Biochemist: The target is an AraC family transcriptional regulator: MVRNVRAAEFETVPRAVVAVGNDYSAGFEVAPHKHRRGQLLYATCGVMLVGTAAGTWLVPPDQAVWIPPWTVHSMRSTGARLGTRNLFIEPGAIDGLPEDCRVVRITPLMRALVLEAVDLPLEYEADGRGGLIMNLLLHELRSLPVQPMNLPMPASGLLADLCHEFALAPDPHATIDDWCGRLAMSRRSFTRAFRTETGLSFAQWRQRACLFAAMPRLGRGEAVTSVALDLGYDSVAAFTTMFRRLLGDAPSRYFRQVADGHWPAAQA

The starting binder is a nanobody, numbered sequentially: QLQLVESGGGLVQAGGSMRLSCAASRNVYFATMGWHRQAPGKQRELVAKIFSGWNNWADSVKGRFTISRDNTKNTVYLQMNSLKVEDTAVYYCAAYAEFDPRPYWGQGTQVTVSS

Predicted structure:
Amino acid sequence: MVRNVRAAEFETVPRAVVAVGNDYSAGFEVAPHKHRRGQLLYATCGVMLVGTAAGTWLVPPDQAVWIPPWTVHSMRSTGARLGTRNLFIEPGAIDGLPEDCRVVRITPLMRALVLEAVDLPLEYEADGRGGLIMNLLLHELRSLPVQPMNLPMPASGLLADLCHEFALAPDPHATIDDWCGRLAMSRRSFTRAFRTETGLSFAQWRQRACLFAAMPRLGRGEAVTSVALDLGYDSVAAFTTMFRRLLGDAPSRYFRQVADGHWPAAQA
Amino acid sequence: QLQLVESGGGLVQAGGSMRLSCAASRNVYFATMGWHRQAPGKQRELVAKIFSGWNNWADSVKGRFTISRDNTKNTVYLQMNSLKVEDTAVYYCAAYAEFDPRPYWGQGTQVTVSS
Repeated sequence: MVRNVRAAEFETVPRAVVAVGNDYSAGFEVAPHKHRRGQLLYATCGVMLVGTAAGTWLVPPDQAVWIPPWTVHSMRSTGARLGTRNLFIEPGAIDGLPEDCRVVRITPLMRALVLEAVDLPLEYEADGRGGLIMNLLLHELRSLPVQPMNLPMPASGLLADLCHEFALAPDPHATIDDWCGRLAMSRRSFTRAFRTETGLSFAQWRQRACLFAAMPRLGRGEAVTSVALDLGYDSVAAFTTMFRRLLGDAPSRYFRQVADGHWPAAQA
Repeated sequence: QLQLVESGGGLVQAGGSMRLSCAASRNVYFATMGWHRQAPGKQRELVAKIFSGWNNWADSVKGRFTISRDNTKNTVYLQMNSLKVEDTAVYYCAAYAEFDPRPYWGQGTQVTVSS
């Protein structure tokens, strides 16, 4: 298995796909960088936040983020440990790869293909078993189900500036009226523009921004009470209700489920 | 709007210690915070940054400087020990949204290390 290898170390490998496994300790962070190959970044255990200029993606176990070629991106671990399996794919290796970042669910077939691929030599036999595995993997990638849990960012302008500022110090009580005043927009114009730029209502976006700000601290074991109140929620119950609505479980149960270091840990 | 105010700079002899403070006007508990410095004639460079318990330092200051934060006071600190003349610079506090190309800067505080 190729482990803990930087993208620059395999840019010249004469194969369409390079598969790499990485295991990170708690609190690991990858600074913003880019590379020629598109990347499927798959979480086998732990939860990560992956950031680009277009937004931030939450990637729990059994999910992956697709990062197009030449896209500046970063990653931050939110759990006690983070296991990843990566596919680095030449531009043009197959038609129909997504042009934008997205989070996808890893199907049982795709999981098996990725786990096999990371055990192949870098220069796998292109017209043999290794080549067949990589070709099927490319076809599967195009059809993985999309998961819509992200925090989108507007591309540019004053709205983008406000969204970035908000992410620094999220406030669950921020109002449309305050933002309209800062942007010199009517409420109707703001609501339309915000939906157009982000695909979300302001309230939905605000909640996700608050959730994503909380994730790294909750993942390292900080008390839910402290994180919720420091973030500005009126009560732990209000925060927990929001968390459960967006992620399906209360915070303690959610992080217990993602903490397993075993690859079938999509369990419980 | 977010404002960052540095304090604690001044003149210090080589081998000495100094502590810089950066007070934030809003709760930045969830932001990455950092210290940068700019020596005369040089570009601004990262000194140290902190997110929660995660720290990163420039090699030239590793082992000599410690970054910390007090979230109850919205304040970030840079403890500088074993100071060298080469550490003379204006030190800036910064706050980062991860993909905003514009860090939110303070006005800076001068640190001068004399031999």

Structural biologist: Every structure and outcome here is predicted, and none is measured.

Biochemist: Evaluate the effect of A97Y, in the binder's CDR3, on affinity.

Structural biologist: The starting design has no reliable placement on the target, so Ala97's partners are unknown. Predicted affinity decreases. The variant's placement is also uncertain, so contacts offer no explanation.

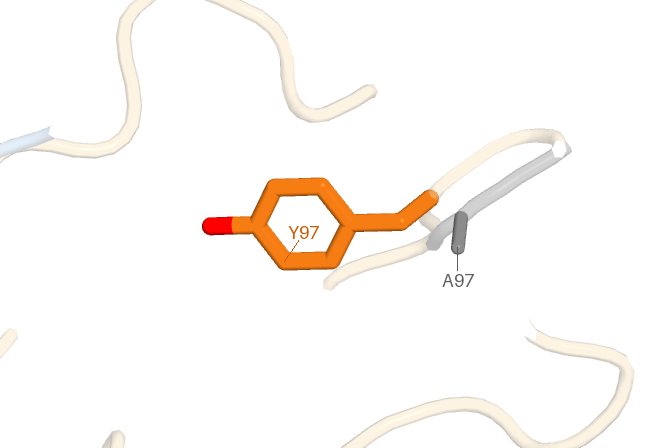
A97Y, with the parent overlaid on the variant's pose: old side chain gray, new orange, and no target residues (blue elsewhere) within range. Here and below, any dashes link polar atoms that lie close in one sampled model; the text follows the consensus of the predictions, so the two can differ.

Biochemist: Rate A31F, in CDR1: helps, hurts, or neutral?

Structural biologist: Ala31's partners are equally unknown. The change is predicted to hurt. The complex remains unsettled, leaving the cause unclear.

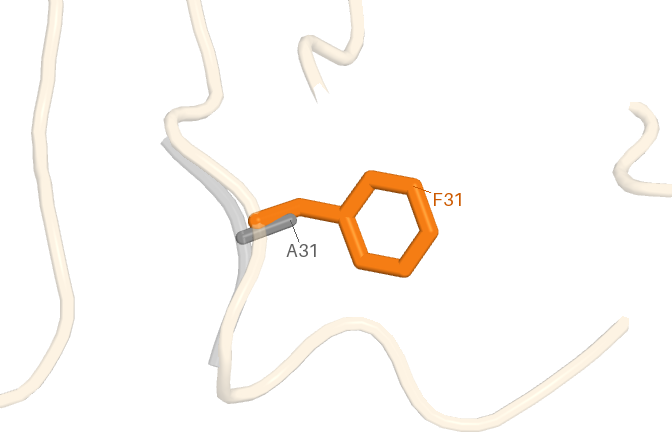
A31F, with the parent overlaid on the variant's pose and no target residue nearby.

Biochemist: Does F99N, in CDR3, weaken or strengthen the association?

Structural biologist: Phe99 has no contacts I can trust. The change weakens the modelled association. Asn99 cannot be placed reliably either, though losing a hydrophobic ring may matter.

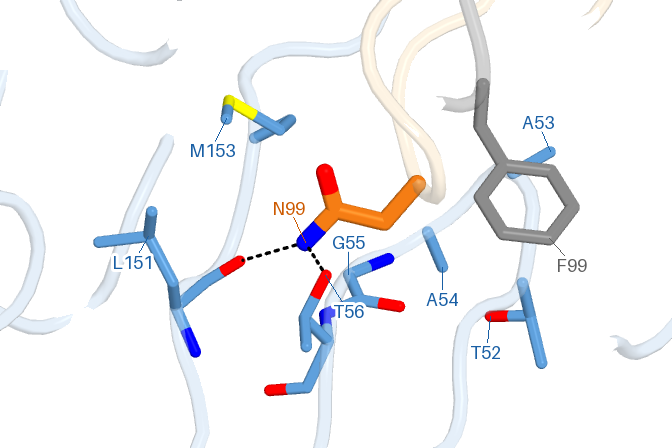
F99N near target Thr56, Leu151 and Met153.

Biochemist: What is the expected outcome of W54D, in CDR2?

Structural biologist: Trp54 has no assignable partners. Probably much improved binding, and this variant becomes the parent. Asp54 makes no consistent target contact, so direct interactions don't explain the gain. Perhaps a small acid suits the surroundings of target Arg220 better than a bulky indole.

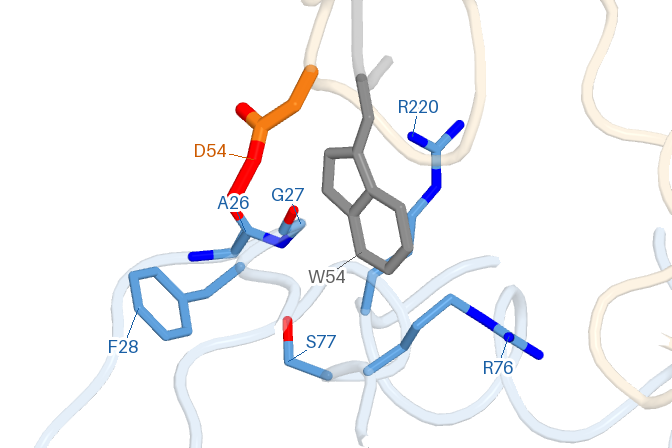
W54D with target Phe28, Arg76 and Arg220.

Biochemist: Determine whether binding rises after A97N.

Structural biologist: In this parent, Ala97 rests against target Ala167 and Leu168. No, predicted binding falls. Asn97 keeps only Leu168, and binder Phe99 also loses Ala167. A larger, polar group probably fits this nonpolar helical patch poorly.

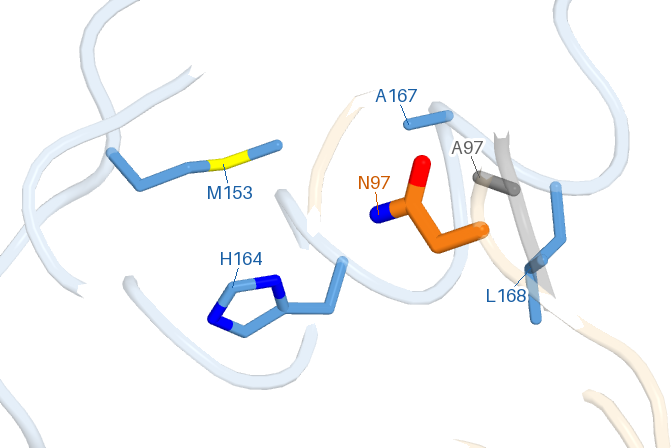
A97N beside target Ala167 and Leu168.

Biochemist: How does A97F affect affinity?

Structural biologist: It replaces the same alanine against Ala167 and Leu168. Computed affinity decreases sharply, and the binder no longer has a dependable placement. With tyrosine, asparagine and phenylalanine all losing, size is the likely problem.

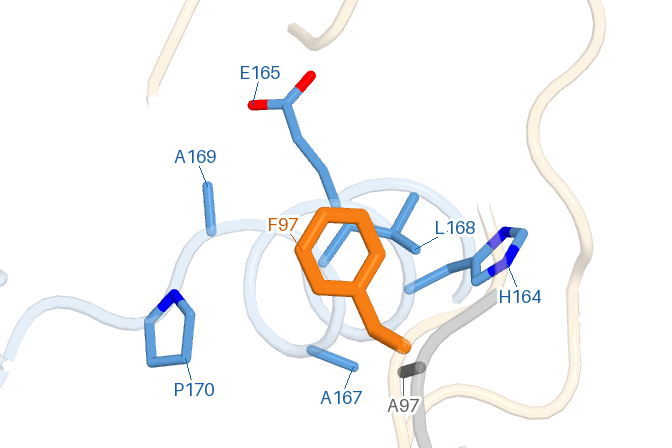
A97F overlaid on the parent's pose, near target His164, Ala167 and Leu168.

Biochemist: Does Y29A, in CDR1, help, hurt or do neither?

Structural biologist: Tyr29 lies against target Arg217 and Asp230. The change helps in the prediction and is carried forward. Ala29 makes a backbone hydrogen bond to Arg217, while binder Ala95 loses contact with target Leu168. Removing the ring may let the main chain settle against the arginine.

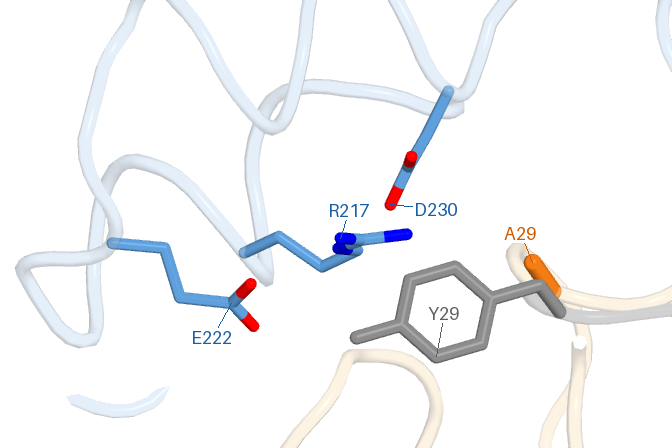
Y29A with target Arg217, Glu222 and Asp230.

Biochemist: Does Y96E, in CDR3, weaken or strengthen the association?

Structural biologist: Tyr96 only grazes target Leu168. The change strengthens the predicted association and joins the parent. Glu96 still just brushes Leu168, but binder Glu98 gains a backbone hydrogen bond to target Arg76. At target His164, binder Asp100 gains a hydrogen bond, while Arg102 loses a backbone bond and Tyr104 its packing. The benefit may come from the loop rearranging.

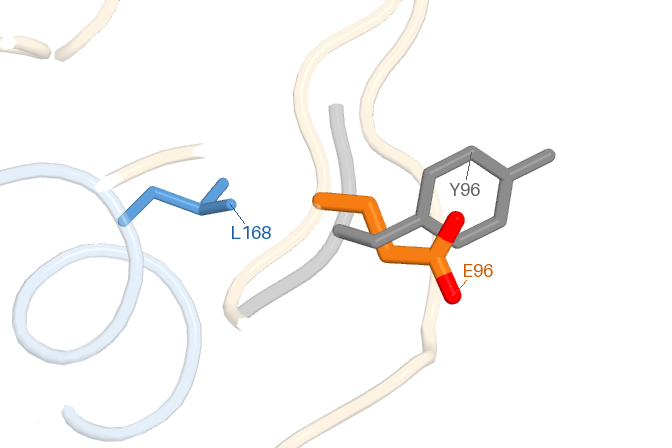
Y96E beside target Leu168.

Biochemist: What should we expect from D100G, in CDR3?

Structural biologist: Asp100 hydrogen-bonds to target His164 and sits against it and Ala167. Probably greatly diminished binding. Gly100 hardly reaches His164, and the binder docks differently. The lost bond and glycine's flexibility could both unsettle the loop.

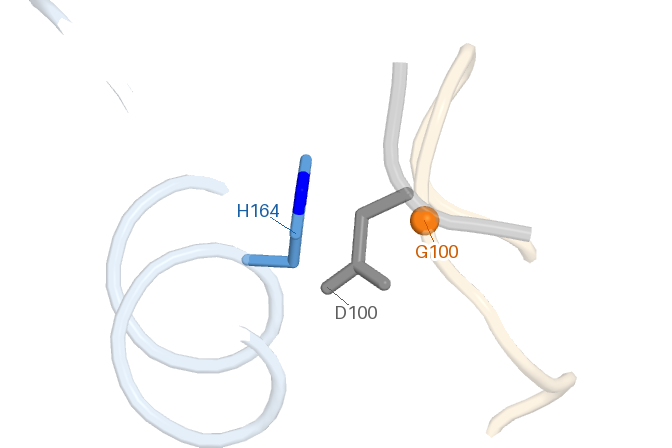
D100G near target His164, with the parent overlaid on the variant's pose.

Biochemist: Does binding rise after N55T, in CDR2?

Structural biologist: Asn55 has no lasting contact with the target. No, predicted binding stays about flat, and the parent is kept. Thr55 finds no partner either, which probably explains the indifference.

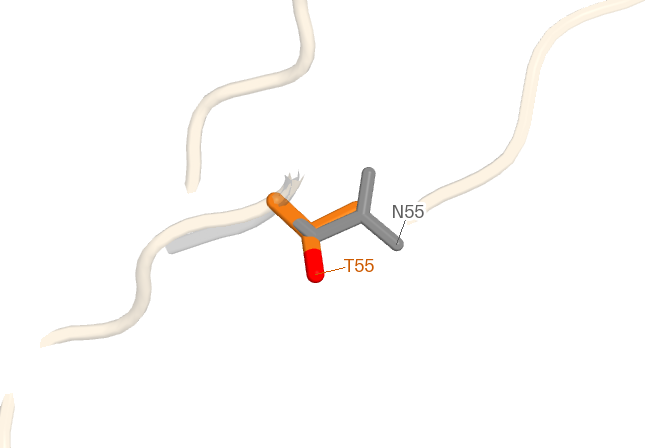
N55T, with no target residue close enough to draw.

Biochemist: Evaluate the effect of R102E, in CDR3.

Structural biologist: Arg102 forms a salt bridge with target Asp161, and both hydrogen-bonds to and leans on His164. Predicted affinity decreases steeply. Glu102 holds neither partner, and its negative charge is plausibly repelled by Asp161.

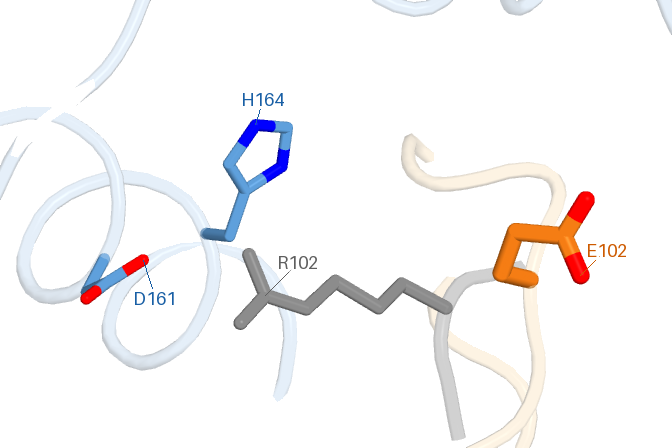
R102E with target Asp161 and His164.

Biochemist: Rate F99A: helps, hurts, or neutral?

Structural biologist: Phe99 now nestles among target Thr56, Leu151, Ala167, Phe212 and Ala213, with a backbone hydrogen bond to Thr56. The change hurts modelled binding. Ala99 retains only that bond. Neighbouring binder residues pick up other contacts, but Glu98 and Asp100 lose their hydrogen bonds to target Arg76 and His164. This largely hydrophobic pocket seems to need filling, consistent with the earlier asparagine result.

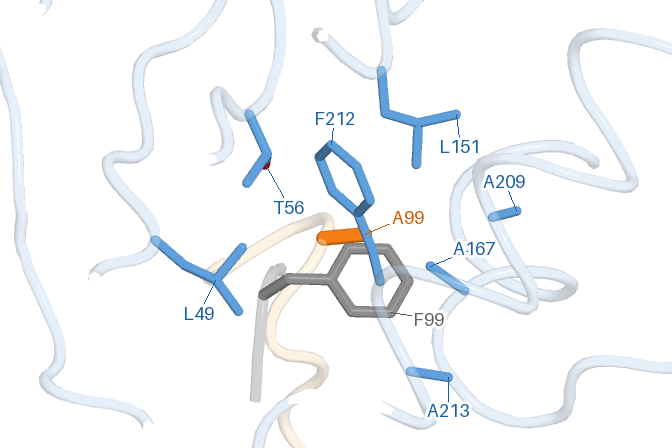
F99A among target Thr56, Leu151, Ala167, Phe212 and Ala213.

Biochemist: Does F51E, in CDR2, weaken or strengthen the association?

Structural biologist: Phe51 lies across target Pro216, Arg217 and Arg220. The change weakens the computed association. Glu51 keeps only Arg220, forming a salt bridge, while binder Asp54 loses the bridge it makes to that arginine in the parent. Binder Ser52 shifts its hydrogen bond from target Glu222 to Arg220. Swapping one salt bridge for another apparently cannot repay the lost ring packing.

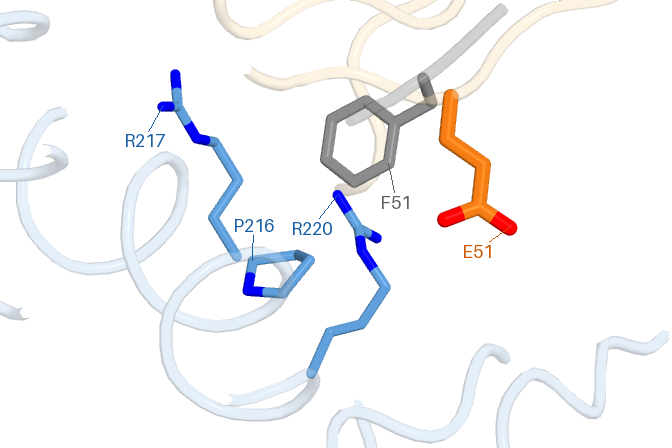
F51E with target Pro216, Arg217 and Arg220.

Biochemist: What is the expected outcome of F51G?

Structural biologist: It removes the same ring from that target helix. Probably diminished binding. Gly51 has no stable partner, and binder Ala29, Ser52 and Asp54 lose their bonds to target Arg217, Glu222 and Arg220, respectively. Both replacements suggest that the ring supplies packing and helps position nearby polar groups.

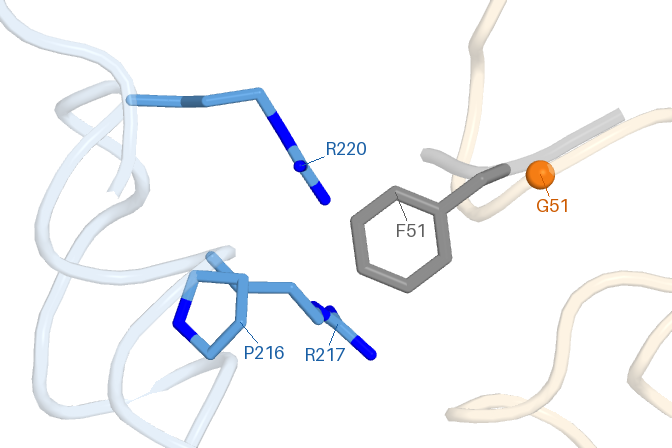
F51G with target Pro216, Arg217 and Arg220.

Biochemist: Determine whether binding rises when A31F is made in the current parent.

Structural biologist: Here Ala31 lightly touches target Leu168. No, predicted binding falls a long way, and the binder's placement becomes uncertain. Phenylalanine loses in both backgrounds, suggesting there is little room, however slight the alanine's contact.

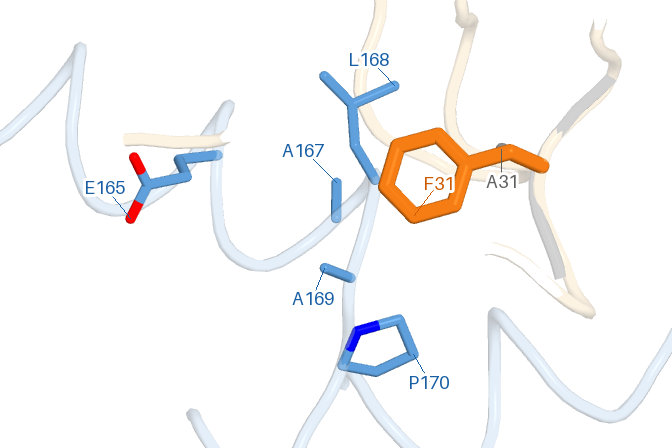
A31F overlaid on the parent's pose, near target Leu168, Ala169 and Pro170.

Biochemist: Evaluate the effect of Y104R, in CDR3.

Structural biologist: Tyr104 rests on target Leu168. There is no discernible effect on predicted affinity, so the parent stays. Arg104 also lies against Leu168, and binder Asp100 gains contact with target Met153. Arginine's hydrocarbon stem can probably stand in for the ring.

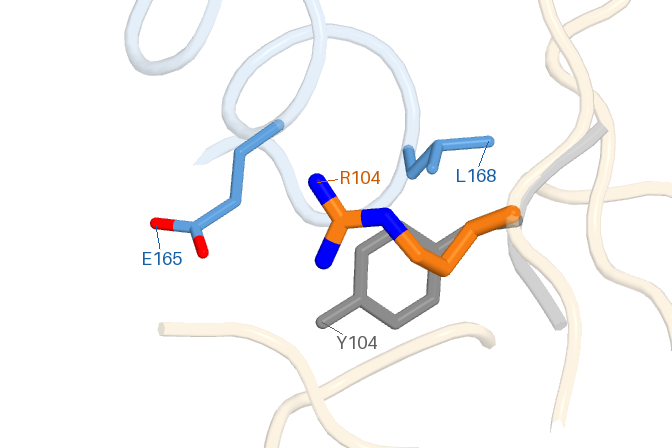
Y104R with target Glu165 and Leu168.

Biochemist: Which design ranks best overall?

Structural biologist: The one carrying W54D, Y29A and Y96E, which has a confidently modelled interface and is predicted to bind far better than the start: QLQLVESGGGLVQAGGSMRLSCAASRNVAFATMGWHRQAPGKQRELVAKIFSGDNNWADSVKGRFTISRDNTKNTVYLQMNSLKVEDTAVYYCAAEAEFDPRPYWGQGTQVTVSS

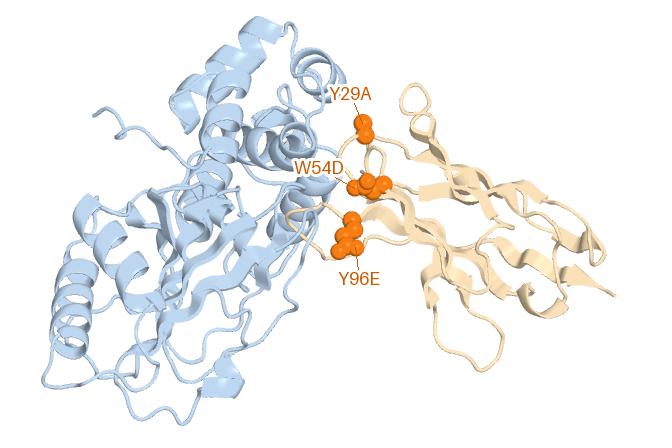
The final complex, with the target pale blue, the binder pale orange and the changed side chains as orange spheres.

Biochemist: What does this target want from a binder?

Structural biologist: The predictions favor aromatic anchors: binder Phe99 in the pocket around target Leu151 and Phe212, and binder Phe51 across target Pro216, Arg217 and Arg220. Binder Phe30 also covers a patch including target Ala214, Val227 and Leu231, though no trial tests it.

Around these, they favor complementary polar groups: binder Arg102 facing target Asp161, Asp100 bonding to target His164, and Asp54 pairing with target Arg220. Binder Glu98 adds an untested salt bridge to target Arg76.

They also favor alanine at binder positions 31 and 97, beside target Leu168, and prefer Ala29 and Glu96 to tyrosines. Positions 55 and 104 tolerate the changes tried. The things to avoid are bulk at 31 or 97, tryptophan at 54, glycine at 100, an acid at 102, and loss of the ring at 51 or 99.